# Fitting an antibody Fv to a cupin surface of mixed charge and nonpolar patches

The site on this cupin type-2 domain-containing protein posed a mixed chemical problem. Glutamates and an arginine lay among exposed methionine, proline, leucine and tryptophan side chains, spread over loops and strands. A binder had to cover nonpolar surface while offering partners to the charges it shielded from water.

Target sequence: MKTYMETSFGSLEPLLEHEGKLVAELATFHKEGRSHTHDDWEICYVIKGEGIIISGENKHGVKEGSVVLIPPKTGHWMIQSGDKELKILLVYSKNR

Starting Fv: VH: QVQLVESGGGLVKPGGSLRLSCVSSGFTFRLYKMSWVRQAPGGGLEWVANIERFGSGEYYVDSVKGRFTSSRDNTKNSLFLQLNSLRAEDTGIYYCTRIDDLYSNWGQGTLVTVSS VL: DVVLTQSPLSLPVILGQPASISCRSSQSLLDDSGHNYLNWFQQRPGQSPRRLIYKASNRDSGVPERFSGSGSGTDFTLEISRVEAEDVGIYYCMQDVNPKWTFGQGTKVEIK

This is the structural model for those sequences.
Amino acid sequence: MKTYMETSFGSLEPLLEHEGKLVAELATFHKEGRSHTHDDWEICYVIKGEGIIISGENKHGVKEGSVVLIPPKTGHWMIQSGDKELKILLVYSKNR
Amino acid sequence: QVQLVESGGGLVKPGGSLRLSCVSSGFTFRLYKMSWVRQAPGGGLEWVANIERFGSGEYYVDSVKGRFTSSRDNTKNSLFLQLNSLRAEDTGIYYCTRIDDLYSNWGQGTLVTVSS
Amino acid sequence: DVVLTQSPLSLPVILGQPASISCRSSQSLLDDSGHNYLNWFQQRPGQSPRRLIYKASNRDSGVPERFSGSGSGTDFTLEISRVEAEDVGIYYCMQDVNPKWTFGQGTKVEIK
């Protein structure tokens, strides 16, 4: 069985679960992702590639080593630039 | 091949309860959001509930909120719907589904009949 | 809630001829990224529903090219370029722009 979820933009691979909750996952983008929201804070750390992370009305140009914090209940998505895949470590933190 | 197989439907009196089950195969169940959709006899489709990956969030149509509870057991590749305080208007075929931007998988459905 | 209204509700068709079904939404189905989250499903007699179109215009895997979707915002159309006998059934539009999905009333397609 696959360890990753196939998506329209690439894939999501869970890396760490704690007490039945997803804590960290690896996102790979080959094309623009779908906008979504959730109740957790999301920390995005760019492992490879470059692109744009959109969070609400903010656009963050990102590259390897970039860090972006996405607040809870904020529409967000990622746009991969160029021919290289954009690979991002996503870490979720509970909204208090 | 992806399969979704529902069970647990039946005839029940108003005010009664049923527990529906859906067993999945052919994909890594815990990685995907799952949903319930129902269809009244001779009627259209109505979304009932969503449950997020890993079981971390649930959404319900207003008419069943507080009466129905969806749950999942990722170790058994199983999705559940607890139907409480059933009403005649809850009668229909209940489908287990995986619907996202890549996939649209449906079970065969299980019939729930709420009648005196 | 987002209300989807289909037209017509009953559609008699002639084999080999085109057919068209409209879906109107009470709210825009355009998300922040500029995509329209409107789906089309087909339910053949005695079968479970099958998705034909996602994100307004993308054919699902294995769906014949005679099916196409179009539209943006609040107005969407499903077209069948040349109706075949197996196209008989009920067609539903569905929005998934947010977690609370809604379906249109359905359009029954019958061969004349």

All structures and outcomes here were computed, so each verdict reflects a prediction about the interface and not a measured affinity. Numbering is sequential along each chain and follows no antibody scheme. Each mutant was built from, and compared with, the best design so far, called the reference.

## Heavy-chain F27R

The F27R mutant was predicted to bind far less strongly than the reference. Heavy-chain F27, in CDR-H1, had made no steady target contact, and the mutant could not be placed reliably, so contacts did not explain the loss. A phenylalanine here often packs into the antibody and supports the loop, a role arginine may have filled poorly.

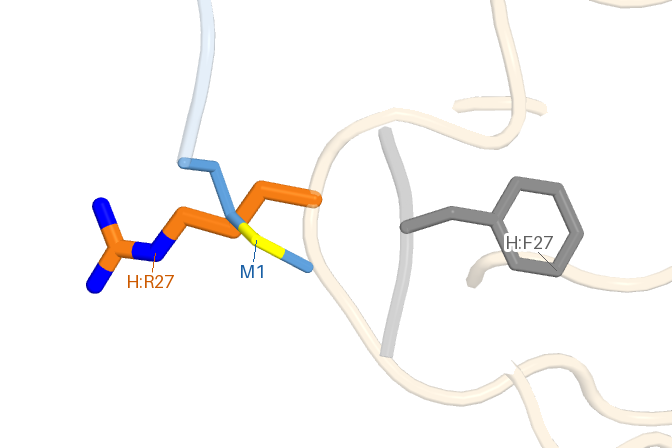
Heavy-chain F27R is overlaid on the reference pose near target M1, with the old side chain gray, the new one orange and the target blue. The close-ups each come from a single predicted structure, whose polar contacts are dashed; some don't hold up in repeat predictions, and the text doesn't count them.

## Heavy-chain Y32F

Y32F brought a large impairment in predicted binding. In CDR-H1, heavy-chain Y32 had rested against target M5 and hydrogen-bonded to the backbone of target E6. Phenylalanine kept the ring and removed only the hydroxyl, which suggested that this group mattered. With no dependable pose for the mutant, the loss could not be pinned on that particular bond.

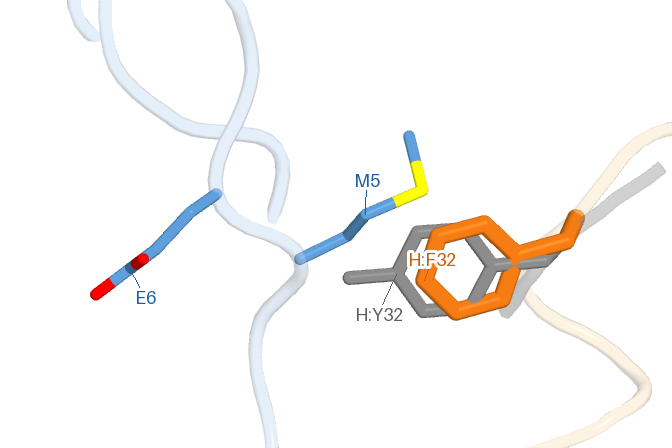
Heavy-chain Y32F is shown with target M5 and E6.

## Heavy-chain R53K

With R53K, predicted binding deteriorated sharply. Heavy-chain R53, in CDR-H2, had formed a salt bridge with target E25, whereas the mutant's placement was uncertain. Positive charge alone was apparently insufficient, perhaps because lysine lacks the reach and the broad hydrogen-bonding edge of arginine's guanidinium.

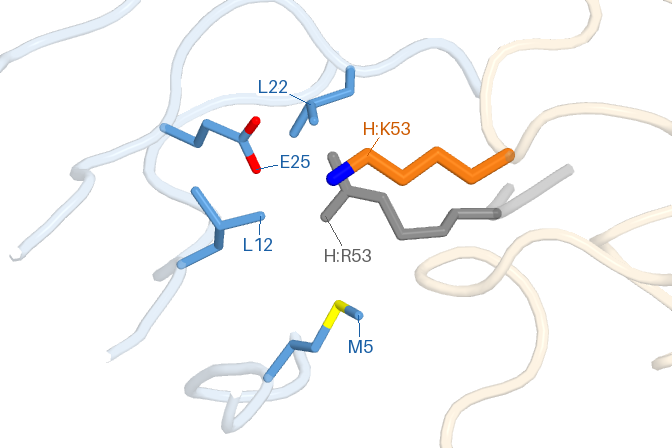
Heavy-chain R53K is shown with target M5, L12, L22 and E25.

## Light-chain H35K

The H35K mutant seemed, in the model, to bind more strongly than the reference. Light-chain H35, in CDR-L1, had lacked a steady partner, but lysine formed a salt bridge with target E32. Its longer, reliably charged side chain probably suited this acidic loop residue better than a mostly neutral histidine did. Heavy-chain L31 also gained contact with target T3, and H35K was carried forward.

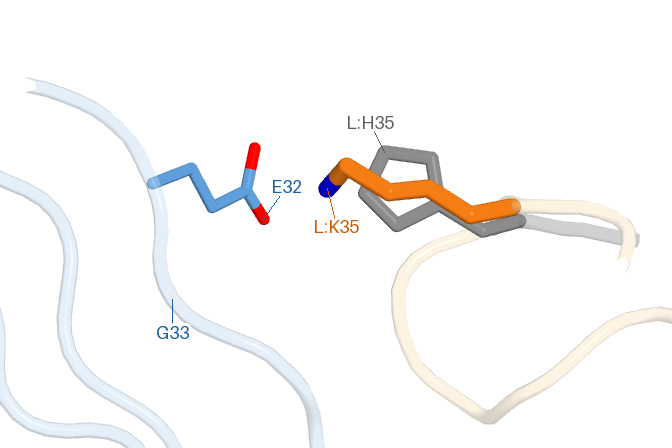
Light-chain H35K is shown with target E32 and G33.

## Heavy-chain Y32R with light-chain D32E/S33M

Heavy-chain Y32R and light-chain D32E/S33M went in together, and a severe loss of predicted binding followed. The tyrosine had engaged target M5 and E6, while the two small CDR-L1 residues had lain against target W77. No convincing complex emerged. Losing the ring or crowding the tryptophan could each have hurt, but their effects were inseparable.

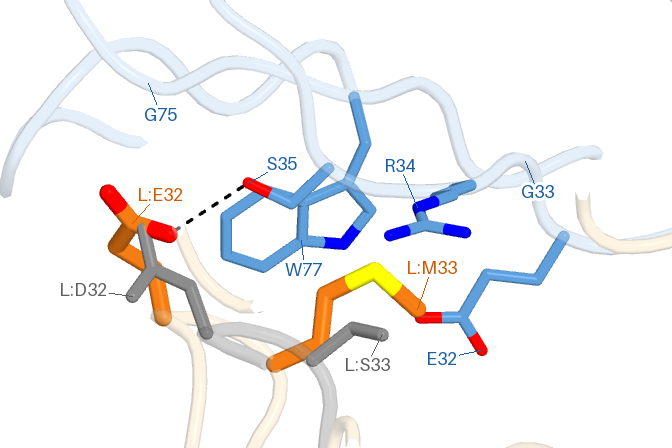
Light-chain D32E/S33M is shown with target E32, G33, R34, S35, G75 and W77.

## Heavy-chain T28R

For T28R, computed binding fell far below the reference. Heavy-chain T28, in CDR-H1, had touched target M1 and hydrogen-bonded to the backbone of target K2. The mutant gave no trustworthy pose. A short hydroxyl-bearing residue plausibly suited this close backbone approach better than a long cation beside the target's amino terminus and lysine.

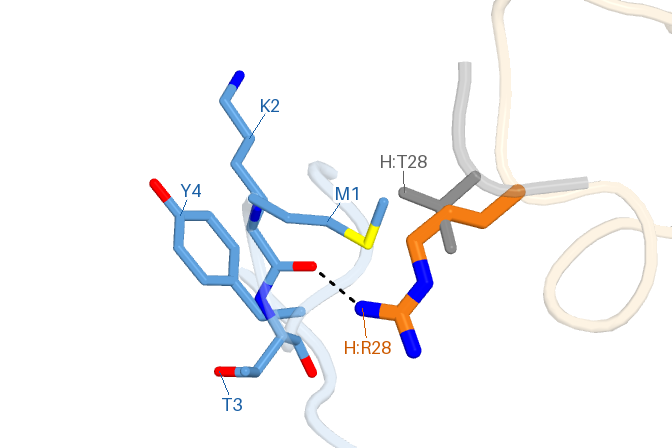
Heavy-chain T28R is shown with target M1, K2, T3 and Y4.

## Heavy-chain F27W/R30I with light-chain Y37S

The mutant combining heavy-chain F27W/R30I and light-chain Y37S was expected to bind much less strongly. Heavy-chain R30, in CDR-H1, had paired with target E17, and light-chain Y37, in CDR-L1, had leaned against target R34. Heavy-chain F27 had no steady target partner. Isoleucine cannot form a salt bridge, and serine offers little packing surface, but the new arrangement was unresolved and no single mutation could be blamed.

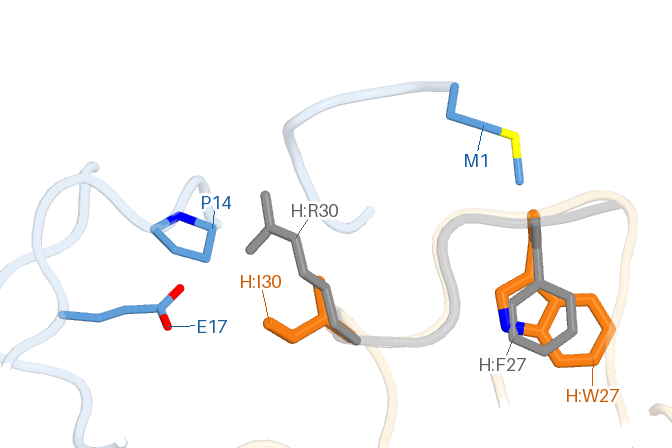
Heavy-chain F27W/R30I is overlaid on the reference pose with target M1, P14 and E17.

## Light-chain N98D

N98D had essentially no net effect on predicted binding. Neither asparagine nor aspartate at this light-chain CDR-L3 position engaged the target steadily, which probably explained why the added charge was tolerated. The reference remained the starting Fv plus light-chain H35K.

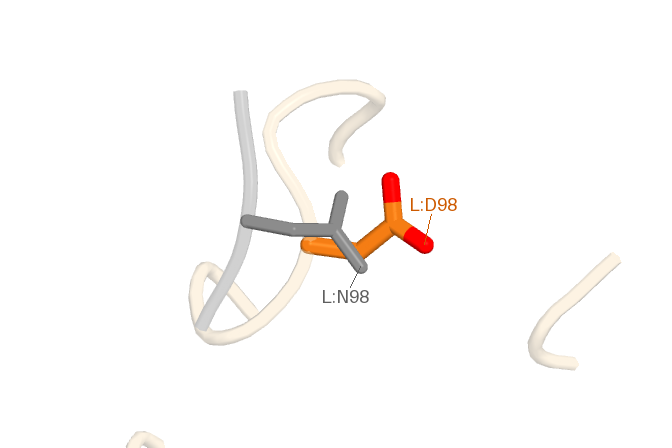
Light-chain N98D is shown with no target residue close enough to draw.

## Heavy-chain L31F/F54Y with light-chain L29V

With heavy-chain L31F/F54Y and light-chain L29V, predicted binding improved. In CDR-H1, heavy-chain F31 covered target T3, Y4, M5 and P14 just as leucine had, possibly filling the patch more completely. In CDR-H2, heavy-chain F54 had contacted target P14, E17 and L22. Tyrosine gave up P14, kept the others and added a hydrogen bond to E17, a sensible fit where a carboxylate borders nonpolar surface.

Light-chain position 29, in CDR-L1, had no steady target contact before or after. Elsewhere, heavy-chain R30 gained packing against target E17, and heavy-chain Y32 lost its bond to the target E6 backbone. All three mutations were kept, although their separate contributions remained unknown.

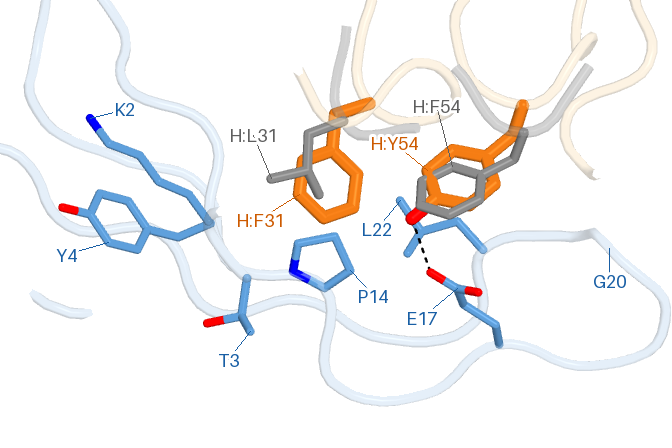
Heavy-chain L31F/F54Y is shown with target residues including T3, Y4, P14, E17 and L22.

## Heavy-chain R30N

The R30N mutant appeared in the prediction to bind far more weakly than the reference. Heavy-chain R30 had both lain along target E17 and formed a salt bridge with it. Asparagine, short and neutral, probably could not replace that pairing, though the modelled complex was too uncertain to show its contacts.

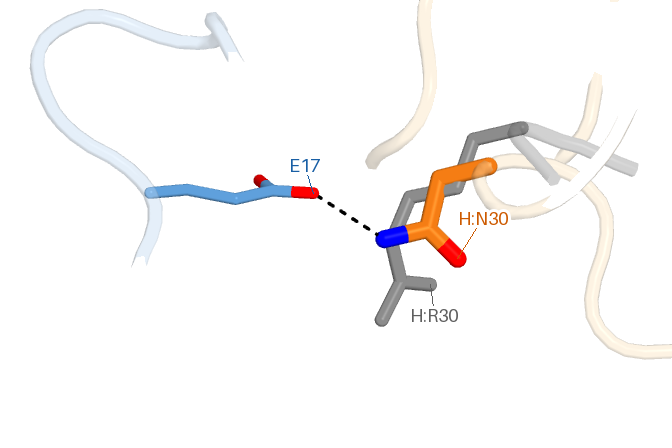
Heavy-chain R30N is shown with target E17.

## Heavy-chain G55D

G55D was followed by an enhancement of predicted binding. Neither residue at this heavy-chain CDR-H2 position held a steady target contact, but neighbouring heavy-chain Y54 came to rest against target P14. Replacing a flexible glycine may have favored a useful loop shape, although the contacts did not establish this. G55D joined the reference.

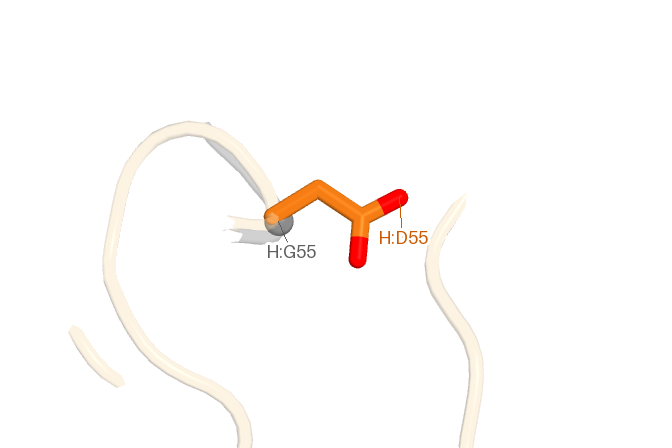
Heavy-chain G55D is shown with no target residue near enough to draw.

## Heavy-chain Y32F on the updated reference

For Y32F in this background, predicted binding deteriorated greatly. Phenylalanine retained the tyrosine's packing against target M5. Heavy-chain Y103, in CDR-H3, lost its hydrogen bond to target E6, while heavy-chain T28 and D101 gained contacts with target M1 and S8, respectively.

The bond from heavy-chain Y32 to the target backbone was already absent in this reference, so its removal could not explain both Y32F results. The hydroxyl may instead have helped organize the wider polar network around target E6.

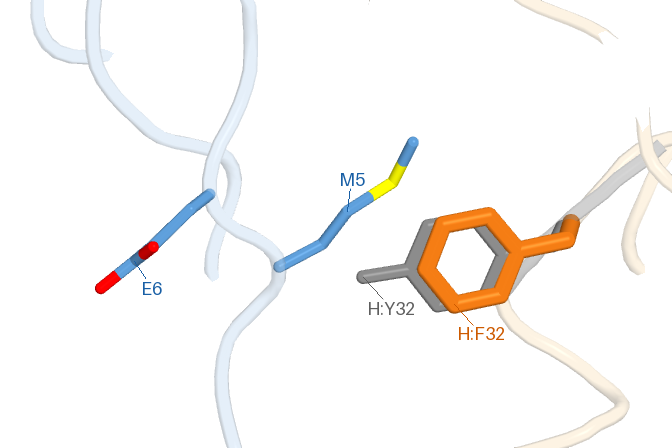
Heavy-chain Y32F is shown beside target M5 and E6.

## Light-chain L30K/N98D/K100R

The L30K/N98D/K100R mutant was predicted to bind more strongly than the reference. Light-chain position 30 in CDR-L1 and positions 98 and 100 in CDR-L3 made no steady target contact before or after, and heavy-chain Y54 lost its contact with target P14. The contacts therefore left the gain unexplained. N98D alone had been neutral in an earlier background, which did not settle its role here. All three mutations were carried forward.

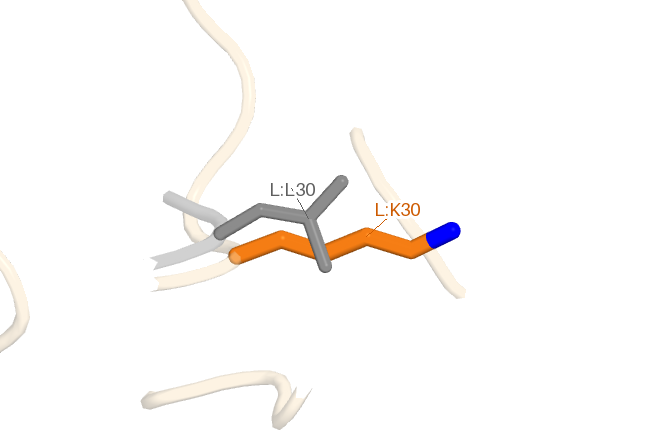
Light-chain L30K is shown with no target residue within drawing range.

## Heavy-chain G26Y/Y54I/D101Y

The heavy chain received G26Y/Y54I/D101Y, and modelled binding was heavily impaired. Its G26, in CDR-H1, had only grazed target M1. Its Y54 had hydrogen-bonded to target E17 and contacted L22, and its D101, in CDR-H3, had formed a salt bridge with target R34. The mutant found no reliable binding position. Removing the hydroxyl and carboxylate was a plausible cause, as was adding bulk in place of glycine.

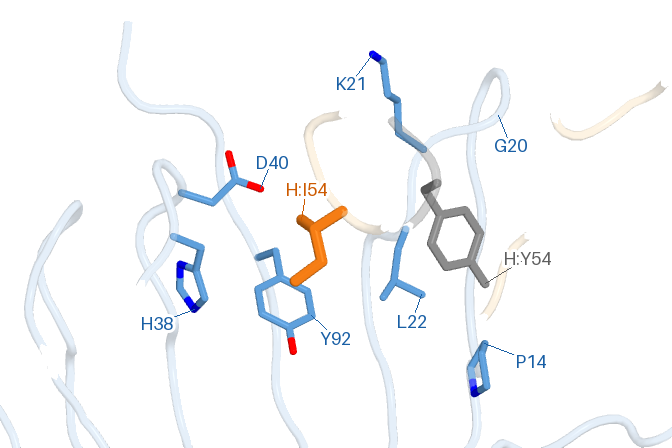
Heavy-chain Y54I is overlaid on the reference pose with target residues including P14, G20, K21 and L22.

## Heavy-chain R30K/R53V/Y54S

With R30K/R53V/Y54S, predicted binding dropped far below the reference. Heavy-chain R30 had paired with target E17, heavy-chain R53 had paired with target E25 while touching M5, and heavy-chain Y54 had engaged target E17 and L22. The new contacts could not be assigned confidently. Shortening all three side chains probably loosened the hold on the acidic strands, though each mutation's share was unknown.

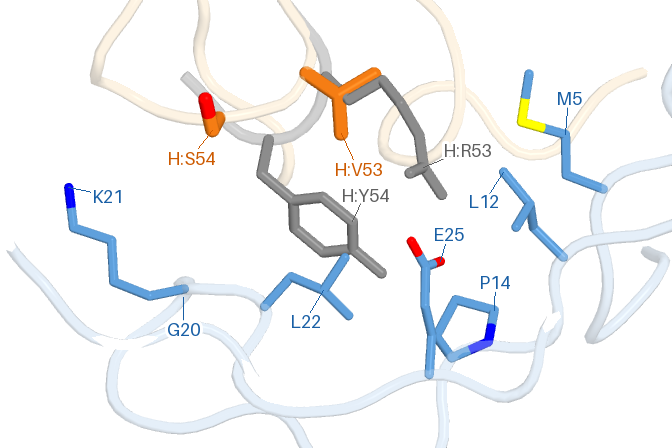
Heavy-chain R53V/Y54S is overlaid on the reference pose with target residues including M5, P14, L22 and E25.

## The resulting design and what the predictions favored

The best design carried heavy-chain L31F/F54Y/G55D and light-chain L29V/L30K/H35K/N98D/K100R. It had a confidently modelled interface and was predicted to bind far better than the starting Fv.

Final Fv: VH: QVQLVESGGGLVKPGGSLRLSCVSSGFTFRFYKMSWVRQAPGGGLEWVANIERYDSGEYYVDSVKGRFTSSRDNTKNSLFLQLNSLRAEDTGIYYCTRIDDLYSNWGQGTLVTVSS VL: DVVLTQSPLSLPVILGQPASISCRSSQSVKDDSGKNYLNWFQQRPGQSPRRLIYKASNRDSGVPERFSGSGSGTDFTLEISRVEAEDVGIYYCMQDVDPRWTFGQGTKVEIK

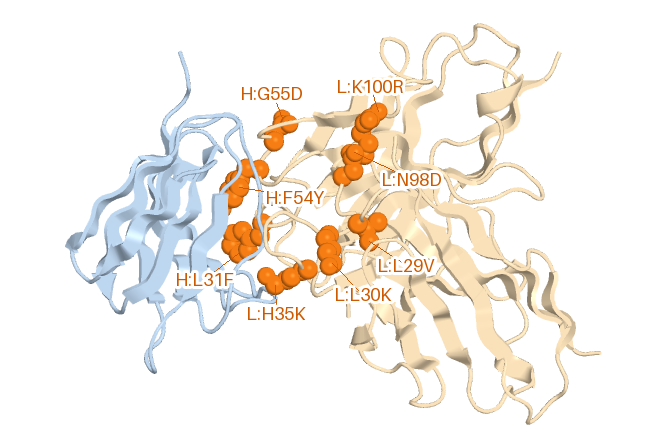
The whole final complex is shown with the target pale blue, the binder pale orange and side chains differing from the start as orange spheres.

The predictions favored well-matched partners for the target's charges. Heavy-chain R30 and R53 met target E17 and E25, and light-chain K35 reached target E32 and the G33 backbone. Heavy-chain D101 and light-chain D96 paired with target R34, with light-chain Y37 alongside.

Along the target's amino-terminal segment, they favored the small, polar heavy-chain T28 and a tyrosine at heavy-chain position 32. Heavy-chain L102 and Y103 engaged target E6 but were never varied. Aromatic heavy-chain F31 and Y54, introduced together, covered the patches around target M5 and L22, while small light-chain D32 and S33 sat against target W77.

The clearest things to avoid were removing the heavy-chain Y32 hydroxyl, shortening either of those heavy-chain arginines, and putting arginine at heavy-chain position 27 or 28. Predicted gains came from preserving the existing salt bridges and aromatic contacts, pairing another target charge, and varying nearby loop positions that made no steady contact themselves.